The binder covers a mostly helical surface on a COX assembly mitochondrial protein from Mortierellaceae, where hydrophobic side chains lie among polar and charged ones. It is a 71-residue minibinder that meets this surface chiefly with its third and fourth helices.

Target sequence: MHILTRAEEEYLFKTLKANALKECDPIVKEFVECTHGKLVTVLWGCRAQHKAMNKCLMATTQADMDKLKIQYLNDLAEGKVDHAKLQREQKQKEEELKKKAKSHGPGVH

Starting binder: PTLREMLMEKLKSPEGRRIFASVVKRLGLKGLLVAIVAFLTMYDNVKGMSPKEQDRMADIYADIFKLAFGQ

Modelled complex:
């Protein structure tokens, strides 16, 4: 019986976040497009897009976390998991996703 | 109501302050206005969740607002 550590849960959440953003990509893109030229008005001017996006994100994050925990525990039991390697790969994935979010500006610090 | 009034209302509670701190941590002080809008956008959807779940949603919303506003 294995109880997930904080580090393992954080790793699984980072994977879950990547999966949720990929699965909800069309709705997230619709929200982002609605925000173009807005900031404060996003609060009410993009309300429908935001509601749809949040519904998708909630469904994917709540439903998928248990599945990821089960899959991770199975992989761990089979000796397929290198924690240090998985953490490095997840961090690289996050850095790549962050770079894709910017057209320019990683050099701003 | 103004942006300041909406923010102050949510920050009256420890829950609101904790969620706002999570969003600001991720978007930074240079993106404070973006962080305020992200917080106000997400608050009603995460209110009442556990602190861990709220922190997770703040992380997701921060990433989305970085996409939207280049933060």
């Amino acid at each position: 019986m294995h109880i997930l550590t904080r580090a393992e849960e954080e790793y699984l959440f980072k994977t879950l976040k990547a999966n949720a953003l990929k699965e909800c990509d069309p709705i997230v893109k619709e929200f982002v497009e609605c925000t173009h030229g807005k900031l404060v008005t996003v609060l009410w001017g993009c309300r429908a897009q935001h509601k749809a996006m949040n519904k998708c994100l909630m469904a994917t994050t709540q439903a998928d976390m248990d599945k990821l925990k089960i899959q991770y525990l199975n992989d761990l039991a089979e000796g397929k998991v290198d924690h240090a390697k998985l953490q490095r790969e997840q961090k690289q994935k996050e850095e790549e996703l962050k770079k894709k979010a910017k057209s320019h500006g990683p050099g701003v610090h | 109501p103004t942006l300041r009034e909406m923010l102050m209302e949510k920050l009256k509670s420890p829950e609101g302050r904790r969620i706002f701190a999570s969003v600001v941590k991720r978007l930074g002080l240079k993106g404070l206005l973006v962080a305020i809008v992200a917080f106000l956008t997400m608050y009603d959807n995460v209110k009442g969740m556990s602190p861990k779940e709220q922190d997770r949603m703040a992380d997701i919303y921060a990433d989305i607002f970085k996409l939207a506003f280049g933060q």

Helix 3 lies along the target's L39, L43 and H50, while helix 4 runs from its E9, F13 and K17 past F31 to T35. Every structure and binding outcome here comes from a prediction model, and none has been measured in the lab. Each round mutates the best design so far and is compared with it.

## Round 1: L40→I and E53→F

The binder's L40 rests against target L43, and its E53 only grazes target Q62. When you put in L40→I and E53→F, predicted affinity holds about steady, and neither is kept. I40 still meets L43, and F53 spreads over the target's M58, T61 and Q62. More contact does not automatically make a better design.

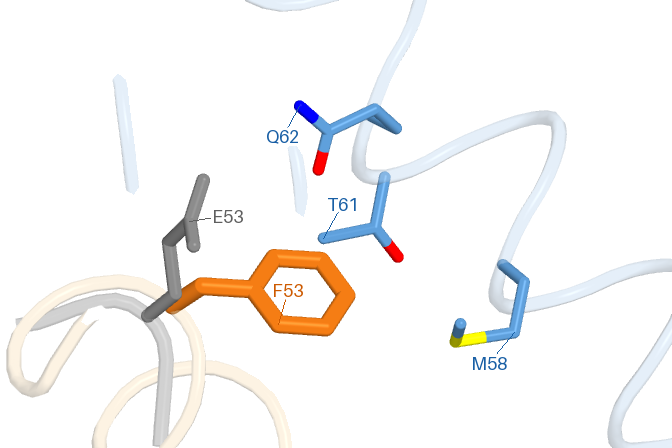
E53→F beside target M58, T61 and Q62, with the old side chain in gray, the new one in orange and target residues in blue. Here and below, any dashes link polar atoms that lie close in one sampled model; the text goes by what most predictions agree on, which may be fewer bonds.

## Round 2: M6→L

M6, in the binder's first helix, brushes target L43 and W44. M6→L leaves predicted affinity much as it is, so methionine stays. The leucine makes only a glancing contact with L43, which suggests this position is peripheral.

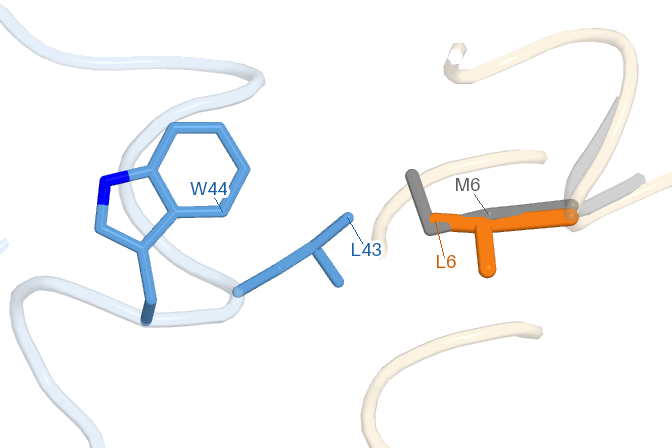
M6→L near target L43 and W44.

## Round 3: I64→A

On helix 4, the binder's I64 nestles among target L21, V28, F31 and M53. By the model's reckoning, I64→A makes a weaker binder, and it is dropped. Alanine only just reaches L21, and binder A68 loses touch with target T35. A methyl group is probably too small to fill this hydrophobic hollow.

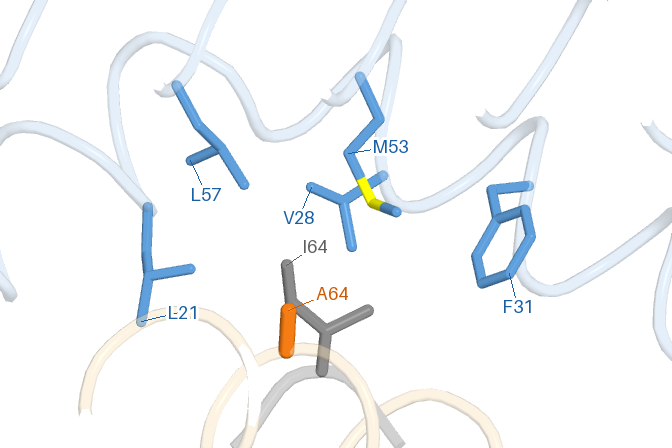
I64→A among target L21, V28, F31, M53 and L57.

## Round 4: M57→W

The binder's M57, also on helix 4, leans on target M58. With M57→W, the complex is predicted to form more readily, and this becomes the best design so far. Tryptophan covers both target L57 and M58, while binder I60 and M49 give up their respective contacts with them. One broad ring may cover this greasy patch better than the smaller side chains do.

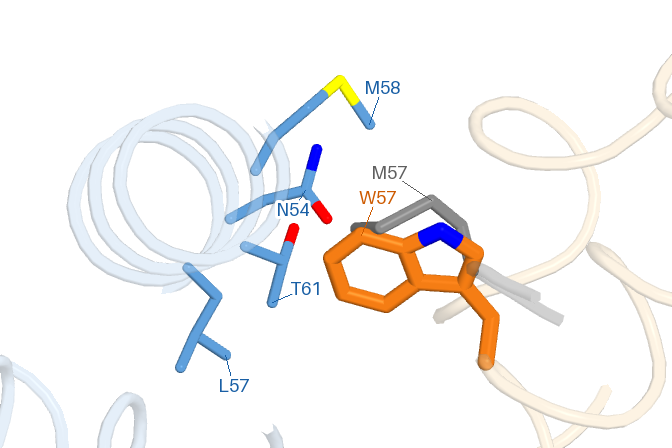
M57→W with target N54, L57, M58 and T61.

## Round 5: D63→P and F69→W

Binder D63 forms a salt bridge with target K17, and F69, near the end of helix 4, sits against target T35, K38 and L39. For D63→P with F69→W, the model's call is weaker binding, and both are discarded.

W69 touches T35 and V42 and hydrogen-bonds to the K38 backbone. P63 merely skims target L21, and K17 loses its salt bridges to both binder positions 63 and 59. Proline lacks the backbone NH that a helix relies on, so it is a plausible culprit, though the tryptophan could share the blame.

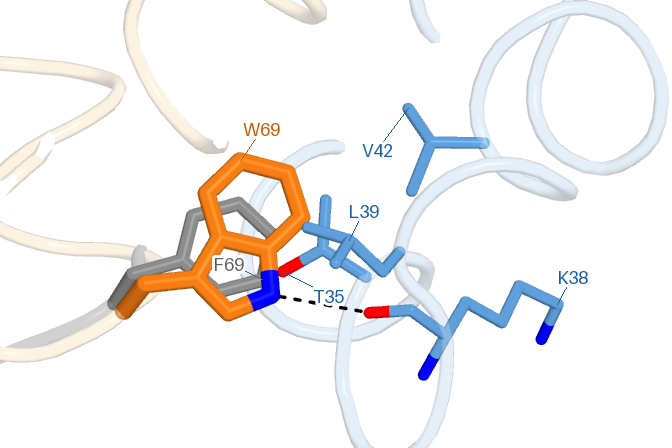
F69→W with target T35, K38, L39 and V42.

## Round 6: N45→Q and W57→M

On helix 3, binder N45 hydrogen-bonds to target H50 and touches N54, while W57 covers target L57 and M58. After N45→Q and W57→M, the binder is expected to bind about as before, so N45 and W57 remain.

Q45 lies against H50 and hydrogen-bonds to N54, and binder M49 and I60 recover their old contacts. Glutamine may offset the loss of the ring, or tryptophan's advantage may be modest. This pair cannot tell us which.

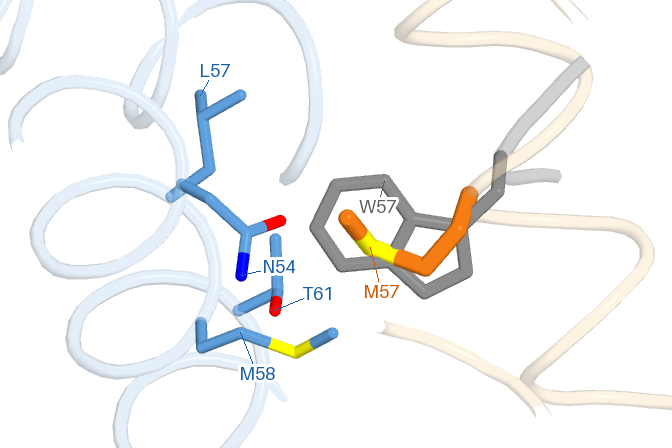
W57→M with target N54, L57, M58 and T61.

## Round 7: N45→D and F69→Y

Binder N45 again starts out bonded to target H50, and F69 against target T35, K38 and L39. Put in N45→D and F69→Y, and predicted affinity rises. Both are carried forward.

D45 keeps the hydrogen bond to H50 and the contact with N54. Y69 retains phenylalanine's neighbors and adds a hydrogen bond to the K38 backbone. Adding a polar link without sacrificing packing is an attractive explanation, but this round alone cannot divide the credit.

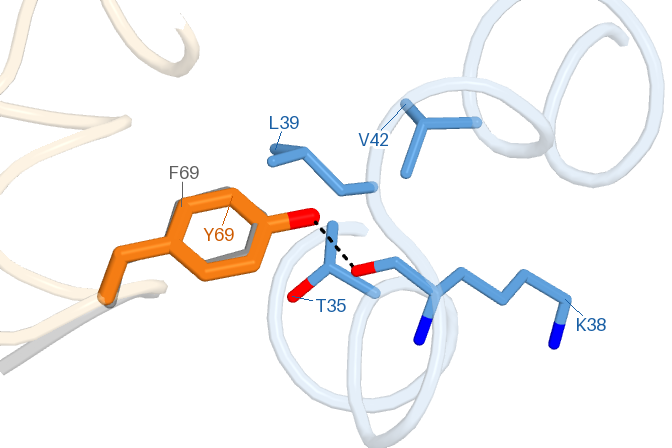
F69→Y with target T35, K38, L39 and V42.

## Round 8: G31→N and D45→N

The binder's G31 sits in a loop with no lasting target contact, and its D45 hydrogen-bonds to target H50. G31→N with D45→N leaves predicted affinity roughly unchanged, and neither is adopted. N31 stays clear of the target, while N45 bonds to both H50 and N54. The charge at position 45 seems dispensable, which points toward Y69 as the source of the previous gain.

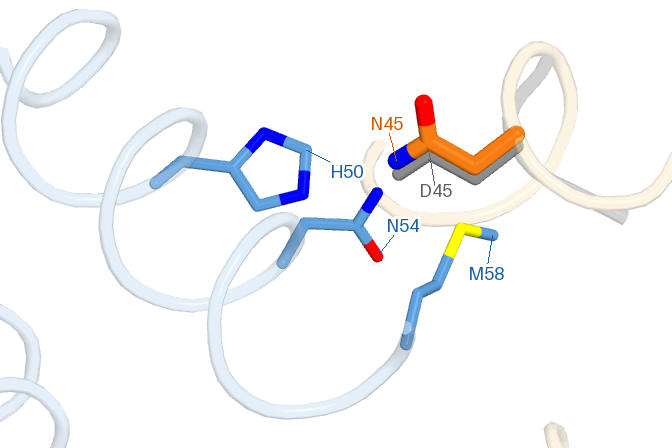
D45→N with target H50, N54 and M58.

## Round 9: L40→M

Binder L40, on helix 3, contacts target L43. The model rates the L40→M variant about as good as the best design so far, which keeps its leucine. Methionine meets the same L43, as isoleucine does in round 1. This spot appears to accept various medium-sized hydrophobic side chains.

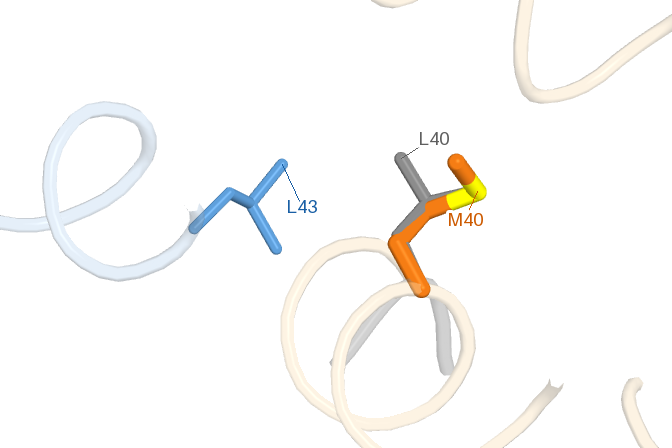
L40→M next to target L43.

## Round 10: D59→I and Y61→W

On helix 4, binder D59 touches target F13 and pairs with the charge of K17. Y61 hydrogen-bonds to target H50 and N54 and rests against H50 and M53. With D59→I and Y61→W, the modelled complex forms less readily, and the pair is set aside.

I59 keeps F13 but cannot form a salt bridge. W61 touches only N54, without tyrosine's hydrogen bonds, and binder D45 swings from H50 to target K51 and N54. Either mutation could account for the decline, since each removes polar interactions.

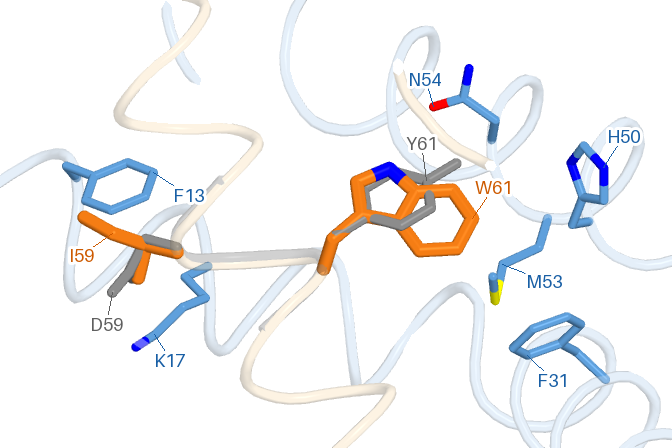
Y61→W and D59→I with target F13, K17, F31, H50, M53 and N54.

## Round 11: T41→Y and I64→K

The binder's T41 lies against target H50, and its I64 among target L21, F31 and M53. The prediction for T41→Y with I64→K is far weaker binding, and neither survives.

The model cannot place this binder reliably, so there are no new contacts to interpret. Burying a lysine's charge in the hydrophobic hollow would be costly, and tyrosine might crowd H50, but both explanations are inferences.

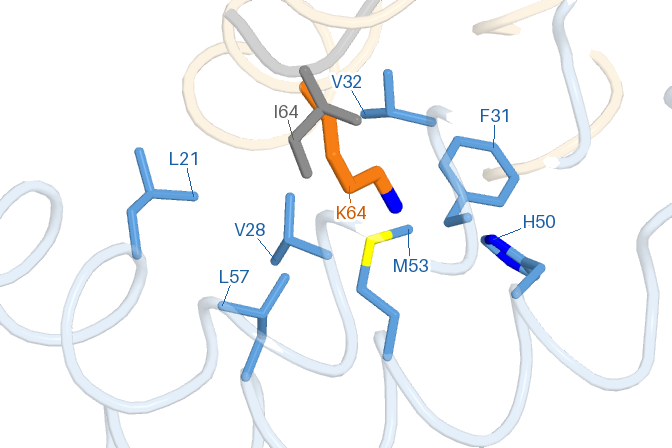
I64→K with target L21, V28, F31, V32, H50, M53 and L57.

## Round 12: L3→K

L3, near the start of the binder's first helix, touches target V40. After L3→K, the model expects a looser complex, so leucine stays. Lysine still reaches V40, but binder V37 loses its contact with target L43. A charged side chain may sit poorly at this hydrophobic edge and disturb the packing nearby.

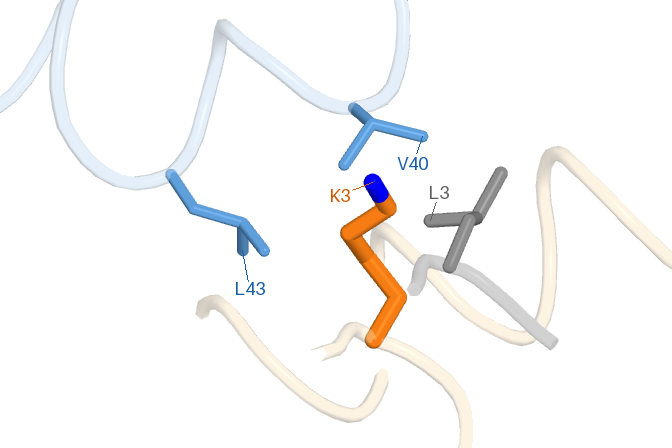
L3→K near target V40 and L43.

## Round 13: D59→E and L67→E

Binder D59 meets target F13 and forms a salt bridge with K17, while L67, farther along helix 4, grazes target V32. When you introduce D59→E and L67→E, computed affinity stays about level, and both are left behind.

The longer E59 bridges to target K14 as well as K17, and E67 settles against V32. Meanwhile, binder R56 loses a salt bridge to target E9. Exposed charge pairs compete with water, so rearranging them may bring little net benefit.

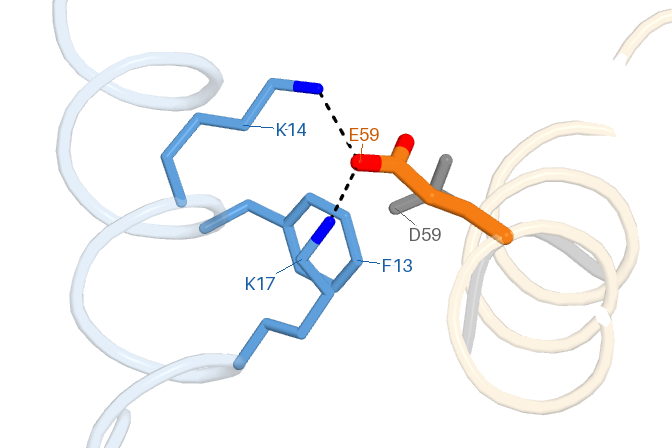
D59→E with target F13, K14 and K17.

## Round 14: P1→Q and L29→K

Neither the binder's first residue, P1, nor L29 in helix 2 has a steady contact with the target. P1→Q with L29→K improves predicted affinity, making this the best design so far.

Neither new side chain engages the target. Elsewhere, binder L67 picks up target A101, and M6 leaves target L43. The contacts do not explain the gain, and neither mutation can claim it alone.

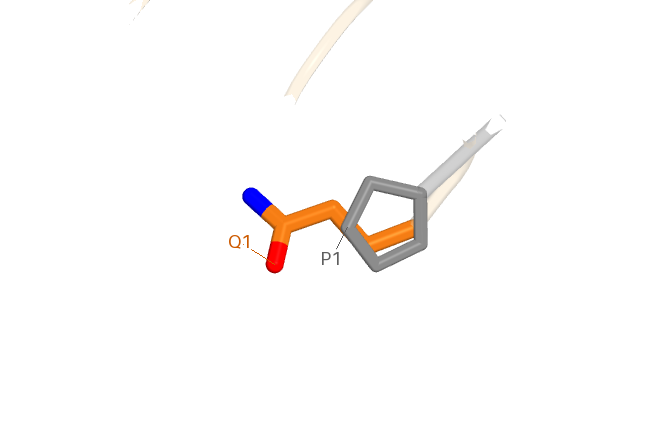
P1→Q, with no target residue close enough to be drawn.

## Round 15: L40→P and F65→R

Binder L40 rests on target L43, and F65, in helix 4, sits against target F31. By the model's estimate, L40→P with F65→R makes a far weaker binder, and both are rejected.

P40 loses hold of the target, and the backbone hydrogen bond between binder T41 and target H50 disappears. R65 still touches F31, but brings a charge to an aromatic contact. A distorted helix 3 and a poorly accommodated arginine could both contribute.

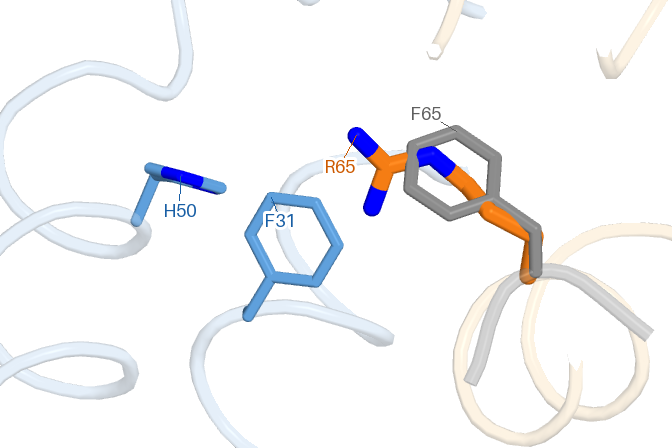
F65→R with target F31 and H50.

## Round 16: D45→H and A68→Y

The binder's D45 hydrogen-bonds to target H50, and its small A68, on helix 4, tucks against target V32 and T35. With D45→H and A68→Y, the complex is predicted to form far less readily, so neither is retained.

H45 touches target N54 and M58 but lacks the bond to H50. Y68 reaches target V28 and V32 and hydrogen-bonds to D25, while binder L3, V37 and M49 all lose contacts. Such scattered losses suggest that the binder has shifted, perhaps to make room for tyrosine, though histidine may also play a part.

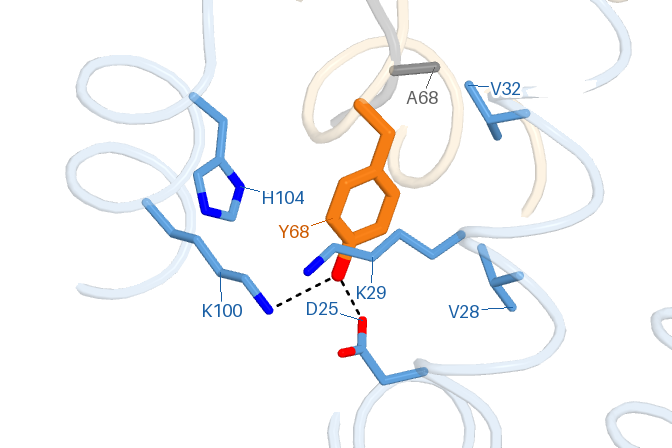
A68→Y, with the old binder laid onto the new pose, near target D25, V28, K29, V32, K100 and H104.

## Round 17: F65→Y

Binder F65 presses its ring against target F31. The model's verdict on F65→Y is much weaker binding, and phenylalanine stays.

Y65 still meets F31, but binder T41 slips from its side-by-side contact with target H50 toward L43, and V37 and L67 lose their contacts with target L43 and A101. The only addition is a hydroxyl, so this site probably has no room or no partner for a polar group. That would also fit the arginine result in round 15.

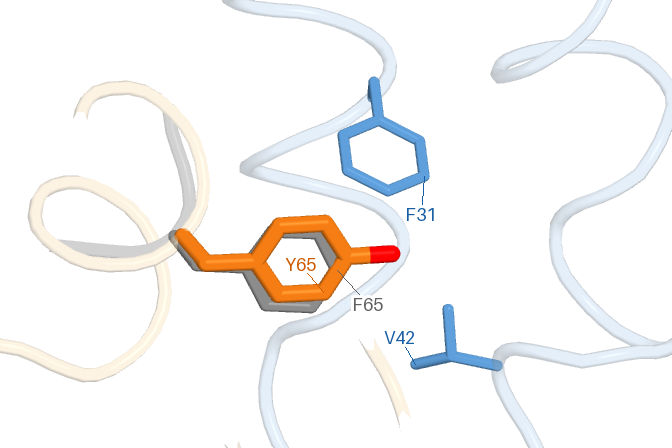
F65→Y with target F31 and V42.

## Round 18: D45→N

Binder D45 hydrogen-bonds to target H50 and touches N54. After D45→N alone, the model expects binding much as before, and aspartate is retained. N45 bonds to both H50 and N54, while binder T41 loses its backbone bond to H50 and M49 parts from target M58. Aspartate and asparagine look interchangeable here, strengthening the case for Y69 in round 7.

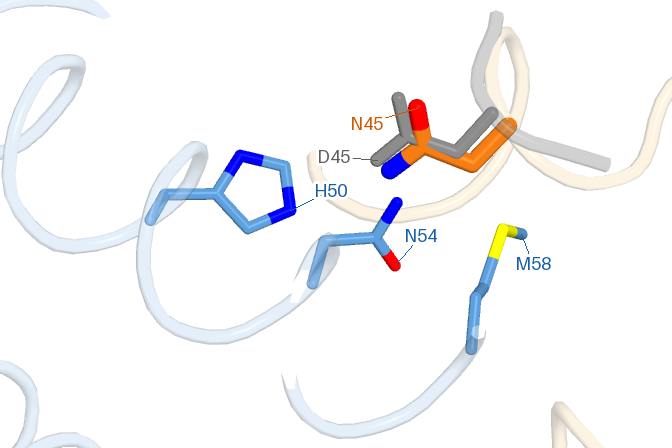
D45→N with target H50, N54 and M58.

## What this target wants

The best design overall comes from round 14 and carries P1→Q, L29→K, N45→D, M57→W and F69→Y. It is predicted to bind far better than the starting design, and the model is confident about its interface.

Final binder: QTLREMLMEKLKSPEGRRIFASVVKRLGKKGLLVAIVAFLTMYDDVKGMSPKEQDRWADIYADIFKLAYGQ

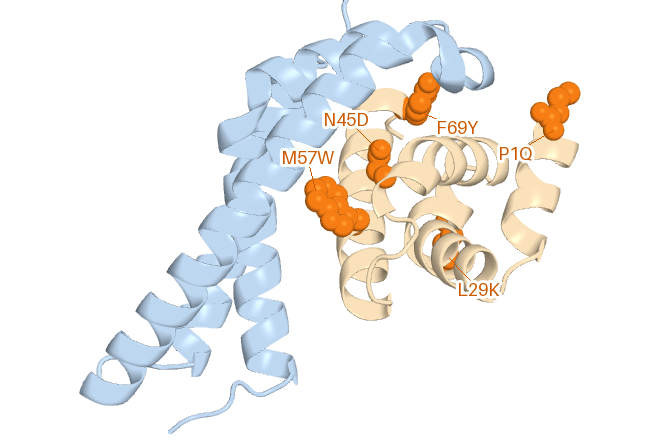
The final complex, with the target in pale blue, the binder in pale orange and side chains that differ from the start as orange spheres.

The predictions favor a hydrophobic center on the binder's helix 4: isoleucine at 64 to fill the hollow by target L21, F31 and M53, and phenylalanine at 65 against F31. On either side, they favor tryptophan at 57 over target L57 and M58, and probably tyrosine at 69, bonded to the target's K38 backbone. Toward target V40 and L43, leucine does better than lysine at binder position 3, while position 40 accepts leucine, isoleucine or methionine.

The favored polar side chains are aspartate or asparagine at binder position 45 and tyrosine at 61, facing target H50 and N54, with acidic residues at 59 and 63 beside target K17. The evidence for 59, 61 and 63 comes from paired mutations, so it is less certain.

The predictions argue most directly against shrinking binder position 64, adding a hydroxyl at 65 or putting lysine at 3. More tentatively, they discourage charges at 64 and 65, bulky rings at 41 and 68, and proline within either interface helix.